The target was a DUF2845 domain-containing protein from Atopomonas hussainii, and the binder was a nanobody. The site on the target combined a short helix, nearby loops and beta strands, with a small hydrophobic patch set among charged side chains. All structures and binding outcomes described here were computed rather than measured.

Target sequence: MKAIPLSLTLLAGLLMASQAHAMRCGSKLVNEGDLAFEVLERCGEPKSRDIVGYTLSYDQRREFKIEEWIYGPKSGVYYILNFEGTRLHRIETRRKQ

Starting nanobody sequence: QVQLQESGGGLVQAGGSLRLSCAASGRISSSFIMAWFRQTPGKEREFVAAIRLSSGRALYADSVKGRLTISRGNAKNTVSLQMNVLKPDDTAVYYCAAYPPSRRSNKVYWGQGTQVTVSS

Predicted starting complex, target first:
């Protein structure tokens, strides 16, 4: 009976999930929920910035810009940061091709 | 809602000092981040400094480090920007901003701005 392996699996899953949403810039980290000016201070200007869409309010009006910022490559990986307004909502990664 | 009122702008000679203040009222708490931005005509607003009201931890743009200091004011939900050794390049409209504590909130509150003019 292996009750310990289930507990270790849950703990490992939690650790992996917490690490999947960060970008390192030198000794500093950028996490989902950070503000755009914090990201700029920690990481400098991105390689590119583009408006890729808008969020919509309940009445279908444009509410907040969605911006995509590209950083990297860092160790062969590009980081794609998705901002809504000034708040970082998602960090994604892609391998350099 | 949160209302922000800036004060303390004006005309000053290069090398001089000014102290800006921003008072927040309405549905604001010490969990908010408050910030200063500045804007010259034809350009986007430029980040200057930010402070978390609860801790007093501050963050600065590189262009202003060592000359400008953001701090919590004496009154509740008030911040100030001490501006020393002012340069003509510091001429701008200075805006106060407030950011809710929710890391999922897209809302930002803005003041009306206060003009700072630095003559050579």
């Amino acid at each position: 009976m292996k009750a310990i392996p289930l507990s270790l699996t849950l703990l490992a899953g939690l650790l992996m999930a917490s690490q999947a949403h960060a970008m390192r810039c030198g000794s500093k980290l950028v996490n989902e929920g950070d503000l755009a000016f914090e990201v700029l201070e920690r990481c400098g200007e991105p390689k590119s910035r583009d408006i890729v869409g808008y969020t919509l309010s309940y009445d279908q009006r444009r509410e907040f810009k969605i911006e995509e910022w590209i950083y990297g490559p860092k160790s062969g990986v590009y980081y794609i940061l998705n901002f809504e307004g000034t708040r970082l909502h998602r960090i994604e990664t892609r391998r350099k091709q | 809602q949160v209302q922000l009122q800036e004060s303390g702008g004006g005309l000053v000679q290069a090398g001089g000092s000014l102290r800006l203040s921003c008072a927040a009222s309405g549905r604001i708490s010490s969990s908010f981040i408050m910030a200063w931005f500045r804007q010259t005509p034809g350009k986007e607003r430029e980040f200057v400094a930010a402070i978390r009201l609860s801790s007093g931890r501050a963050l600065y743009a590189d262009s202003v480090k060592g000359r400008l200091t953001i701090s919590r004011g004496n009154a509740k939900n008030t911040v100030s920007l001490q501006m020393n050794v002012l340069k003509p390049d510091d001429t701008a409209v200075y805006y106060c901003a407030a950011y809710p504590p929710s890391r999922r909130s897209n809302k930002v509150y803005w003041g009306q701005g206060t003009q700072v003019t630095v003559s050579s």

Residues were numbered sequentially along each chain, without an antibody numbering scheme. In the starting model, the nanobody's Phe47, Ala50, Leu59 and Tyr99 gathered around target Phe37, while its CDR3 loop made backbone hydrogen bonds to target Arg87. Each round mutated the best design so far, called the parent.

Round 1 paired Tyr99Val with Ser105Asn, both in CDR3, and predicted binding was greatly reduced. In the parent, Tyr99 lay against target Leu35 and Phe37, and the backbone of Ser105 bonded to target Arg87. The variant could not be placed reliably on the target, so its contacts were unknown. Valine may have been too small to cover the hydrophobic patch, but either mutation could have been responsible.

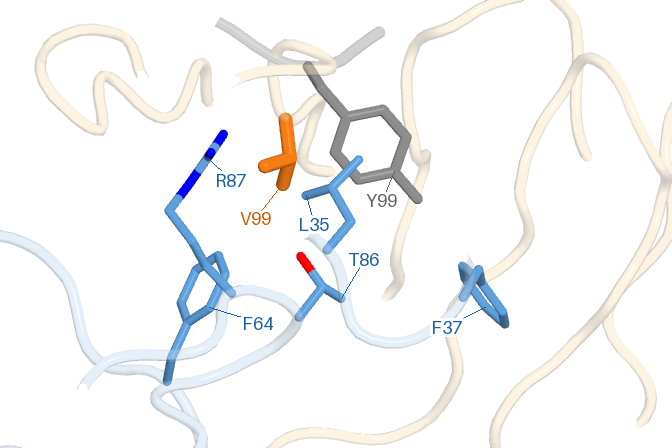
Tyr99Val is shown near target Leu35, Phe37 and Arg87, with the old side chain in gray, the new one in orange and target residues in blue. Only one of the repeated predictions is pictured each time, with dashes for its possible hydrogen bonds; the text goes by what most predictions agree on, which may be fewer bonds.

Round 2 made the single CDR3 mutation Asn106Ser, which was predicted to destabilize the complex severely. Asn106 had rested against target Phe64 and Glu84 and hydrogen-bonded to target Glu84 and His89. Serine is shorter but can also form hydrogen bonds, and without a dependable model of the variant, the contacts did not explain the loss. The parent was kept.

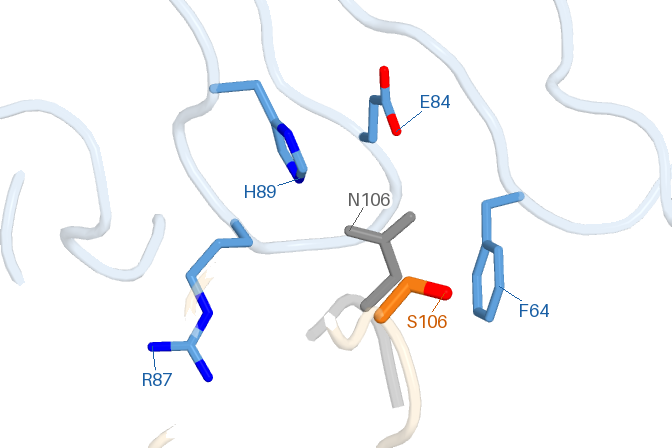
Asn106Ser is overlaid on the parent's pose, beside target Phe64, Glu84 and His89.

In round 3, Ile33Arg was introduced into CDR1, and the modelled interface deteriorated sharply. Ile33 had only grazed target Leu35 and Phe37, and no trustworthy arrangement emerged for the arginine variant. A long, charged side chain was plausibly hard to accommodate beside this patch, since shielding a charge from water is costly unless it finds a partner.

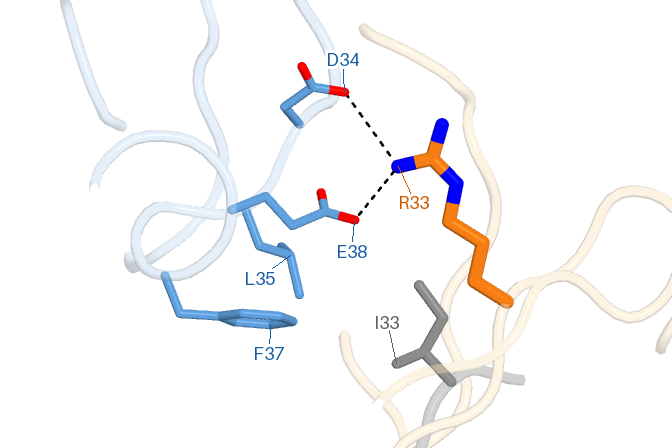
Ile33Arg is shown with target Asp34, Leu35, Phe37 and Glu38.

Round 4 combined Tyr99Ile with Ser105Asn and was predicted to impair binding heavily. Isoleucine preserved the hydrophobic character of the position facing target Leu35 and Phe37, while asparagine enlarged a residue whose backbone had bonded to target Arg87. The variant's binding mode was uncertain. Ser105Asn had now appeared in two rejected pairs, which made it a suspect, although neither round isolated it.

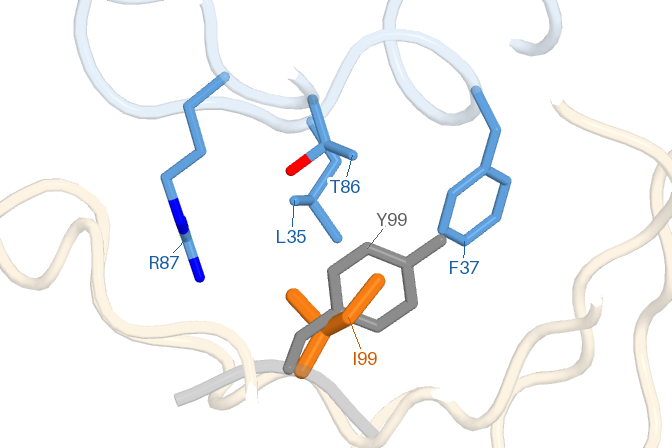
Tyr99Ile is shown with target Leu35, Phe37, Thr86 and Arg87.

Round 5 brought Ile33Leu in CDR1 together with Arg103Met in CDR3, and predicted binding fell steeply. Arg103 had formed a salt bridge with target Asp34, hydrogen-bonded to the backbone of target Glu32 and leaned on target Gly33. Methionine offers a long side chain but neither the charge nor the hydrogen-bond donors. That could explain why no convincing complex was found, though the reshaped side chain at nanobody position 33 may have contributed.

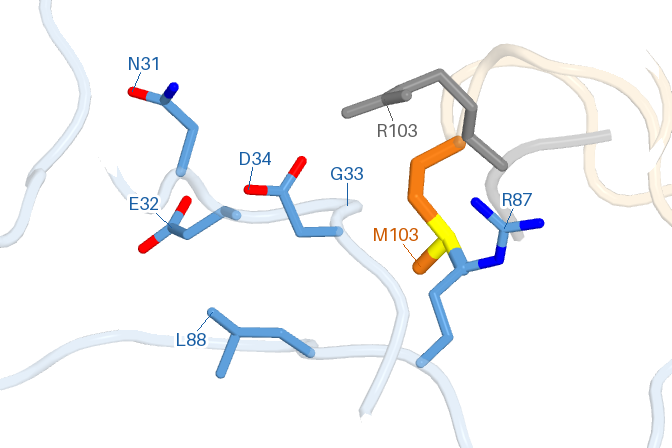
Arg103Met is shown beside target Glu32, Gly33, Asp34 and Arg87.

With Tyr99Glu and Arg103Ala in round 6, the complex was predicted to be much less stable, and its geometry was left unresolved. Glutamate put a negative charge where tyrosine had covered target Leu35 and Phe37, and alanine removed the partner of target Asp34. Both changes seemed ill suited to a hydrophobic patch bordered by acidic residues, but their effects could not be separated.

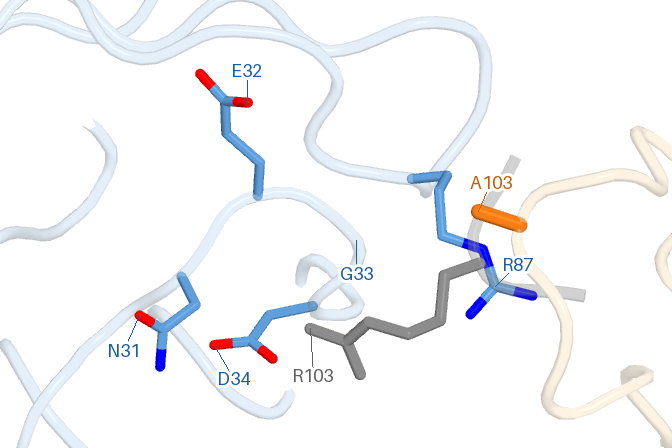
Arg103Ala is overlaid on the parent's pose, near target Glu32, Gly33 and Asp34.

Round 7 introduced Ser102Lys and Ser105Lys into CDR3, and the modelled interface deteriorated badly. Both serines had bonded to target Arg87 through their backbones. Such bonds can survive a side-chain change, but only if the loop keeps its shape and position. The lysines may have disturbed the loop or been repelled by the target arginine; the model was too uncertain to tell. The starting design remained the parent.

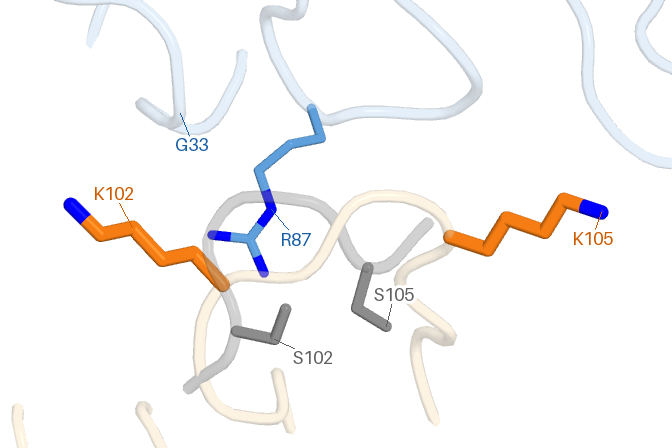
Ser102Lys and Ser105Lys are overlaid on the parent's pose, with target Gly33 and Arg87.

Round 8 joined Tyr99Ile to Ser102Asn and was predicted to improve binding. Ile99 sat against target Leu35 and Phe37 as tyrosine had, and Asn102 retained the backbone bond to target Arg87. The gains appeared in the framework, where the nanobody's own Phe37 now met target Phe37 and its Glu44 reached target Lys65. Nanobody Arg103 also came close to target Arg87, a potentially unfavorable pairing of positive charges.

The smaller residue at position 99 may have let the nanobody settle closer, although neither mutation could be credited alone. Because Tyr99Ile had also been present in round 4, the contrast pointed to its companions: Ser105Asn was harmful, Ser102Asn was helpful, or both. Tyr99Ile and Ser102Asn were carried forward in the new parent.

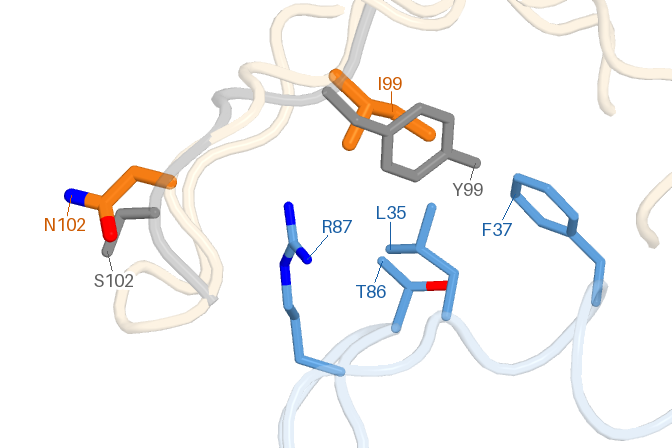
Tyr99Ile and Ser102Asn are shown with target Leu35, Phe37, Thr86 and Arg87.

Round 9 tested Pro100Leu in CDR3, and predicted binding was far weaker than the parent's. The backbone of Pro100 had hydrogen-bonded to target Arg87, whereas the leucine variant had no well-defined placement. Proline's ring restricts backbone rotation, so it may have held the loop in the shape this bond required.

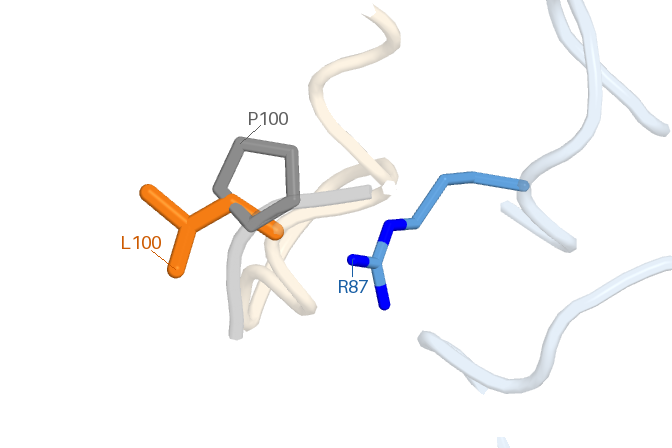
Pro100Leu is overlaid on the parent's pose, next to target Arg87.

Arg103Gln, in round 10, was predicted to destabilize the complex greatly. Glutamine could in principle donate a hydrogen bond to the backbone of target Glu32, as arginine had, but it could not form the salt bridge with target Asp34. No reliable contacts could be read from the variant. The result suggested that arginine's reach and charge were worth more than any relief of repulsion from target Arg87.

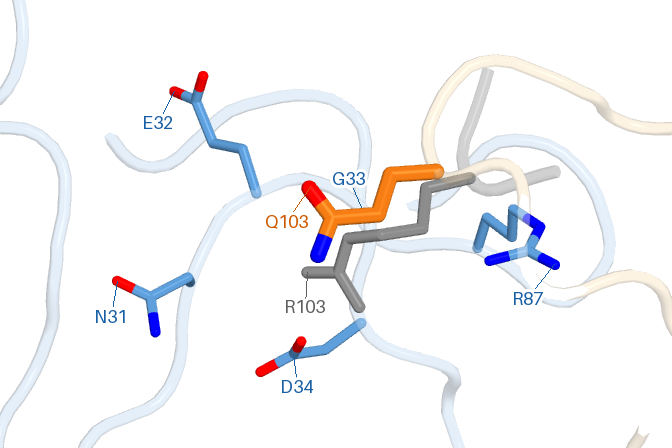
Arg103Gln is shown with target Glu32, Gly33, Asp34 and Arg87.

In round 11 the mutation was Ile99Val, and the modelled interface deteriorated drastically. Ile99 had nestled against target Leu35 and Phe37, and with just one carbon fewer the nanobody no longer adopted a clear position. Valine probably fell short of filling the space, a reading consistent with round 1.

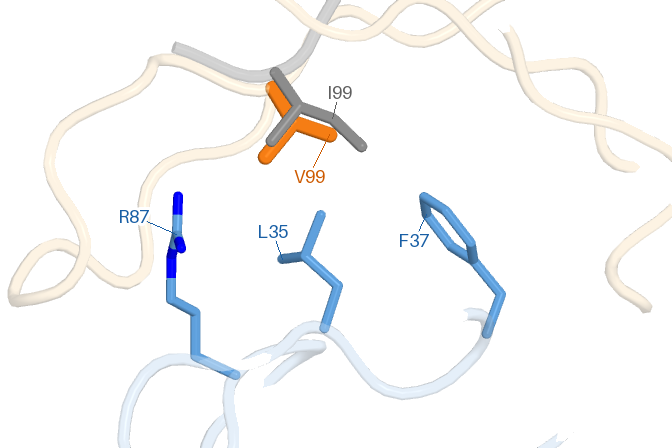
Ile99Val is shown beside target Leu35, Phe37 and Arg87.

Round 12 tried Arg103Thr, which was predicted to impair binding severely. Threonine is short, neutral and branched near the backbone, so it was unlikely to reproduce arginine's interactions along the target loop from Glu32 to Asp34. The variant gave no credible bound structure, and Arg103 stayed.

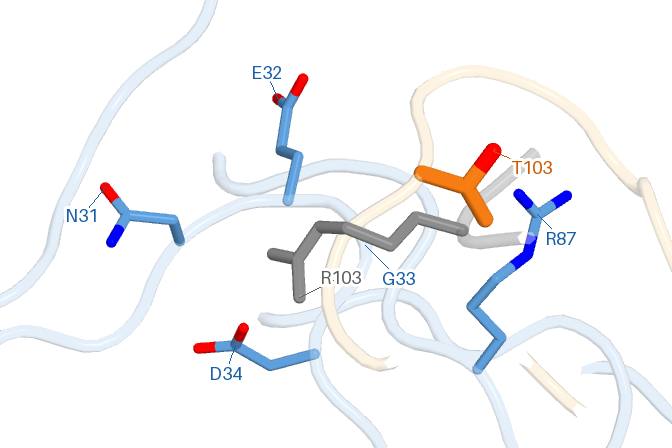
Arg103Thr is shown near target Glu32, Gly33, Asp34 and Arg87.

Round 13 placed Leu59Ile in CDR2 and was predicted to stabilize the complex. Like leucine, isoleucine lay along the target helix against Phe37, Glu38 and Glu41. The new contact was a salt bridge between nearby nanobody Arg57 and target Glu41. Moving the side chain's branch point may have adjusted how CDR2 met the helix while preserving its hydrophobic cover. This variant became the parent.

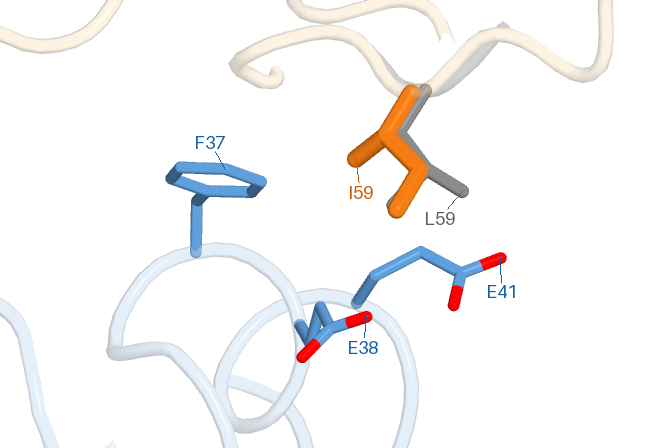
Leu59Ile is shown with target Phe37, Glu38 and Glu41.

Round 14 coupled Ile99Thr with Arg103Tyr, and predicted binding was sharply reduced. Threonine presented a smaller, more polar side chain to target Leu35 and Phe37, while tyrosine lacked the charge that had paired with target Asp34. The variant's orientation could not be established, and either change might have sufficed, given the sensitivity of both positions to single mutations.

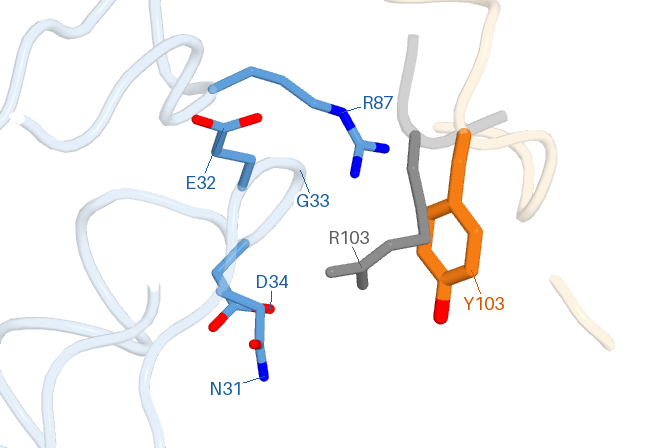
Arg103Tyr is overlaid on the parent's pose, beside target Glu32, Gly33, Asp34 and Arg87.

Pro101Asp and Asn106Arg, both in CDR3, made up round 15 and were predicted to impair binding. Asp101 only brushed target Arg87, as proline had. Arg106 stayed against target Phe64 and Glu84 and formed a salt bridge with the latter, but asparagine's hydrogen bond to target His89 was gone. Elsewhere, nanobody Ile59 lost contact with target Glu38, and nanobody Arg103 moved away from target Arg87. A new salt bridge thus did not guarantee a gain: the lost contacts, or a loop loosened by removing proline, may have outweighed it. Neither mutation was kept.

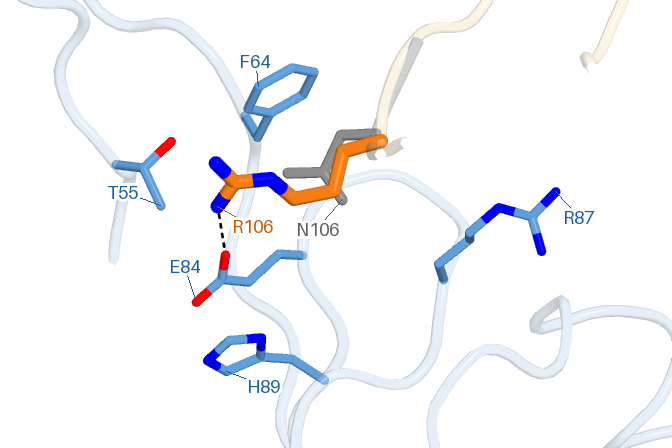
Asn106Arg is shown with target Phe64, Glu84, Arg87 and His89.

Round 16 applied Asn106Ser to the current parent, and the modelled interface improved. Ser106 maintained the packing against target Phe64 and Glu84 and the hydrogen bond to target His89, while its bond to target Glu84 now went to that residue's backbone. The same mutation had fared very poorly in round 2. The intervening changes at nanobody positions 59, 99 and 102 had presumably seated the loop so that a shorter side chain fitted, showing that a mutation's effect can depend on its background. It was retained.

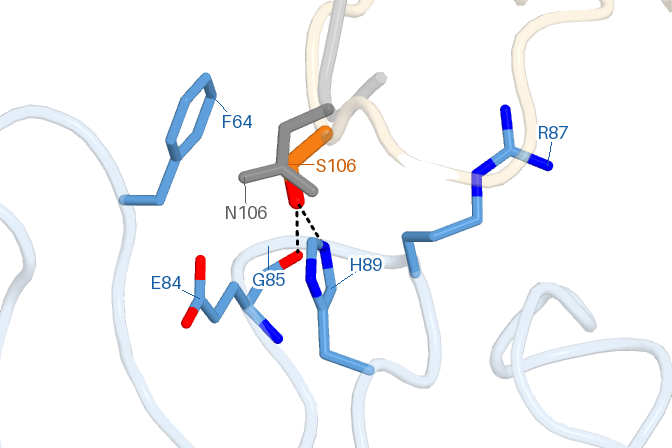
Asn106Ser is shown with target Phe64, Glu84, Gly85 and His89.

The round 16 design was the best overall, with predicted binding greatly improved over the start. It carried Leu59Ile, Tyr99Ile, Ser102Asn and Asn106Ser, and its interface was modelled with confidence. In that model, nanobody Glu44 formed a salt bridge with target Lys65 while lying near the like-charged target Glu67. The bridge from nanobody Arg57 seen in round 13 was not among the final contacts, so it deserved less weight than those that persisted.

Final nanobody sequence: QVQLQESGGGLVQAGGSLRLSCAASGRISSSFIMAWFRQTPGKEREFVAAIRLSSGRAIYADSVKGRLTISRGNAKNTVSLQMNVLKPDDTAVYYCAAIPPNRRSSKVYWGQGTQVTVSS

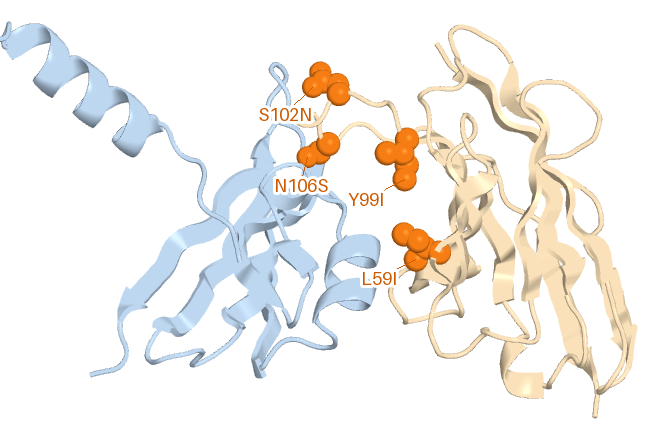
The whole final complex is shown with the target in pale blue, the nanobody in pale orange and the side chains that differ from the start as orange spheres.

Taken together, the predictions favored a binder that covered target Phe37 and Leu35 with closely fitted hydrophobic side chains, supplied by nanobody Phe47, Ala50, Ile59 and Ile99. They favored arginine at nanobody position 103 to engage target Asp34 and the adjoining loop, and a CDR3 backbone presented to target Arg87 by Pro100, Asn102 and Ser105. At nanobody position 106 they preferred a small polar residue bonding to target Glu84 and His89, with serine ahead only once the other mutations were in place.

The clearest things to avoid in the nanobody were valine at position 99, leucine in place of Pro100, neutral replacements for Arg103 and arginine at position 33. Polar or acidic replacements at 99, lysines at 102 and 105, asparagine at 105, and aspartate at 101 with arginine at 106 were also disfavored, though less conclusively, because they were tested only in pairs.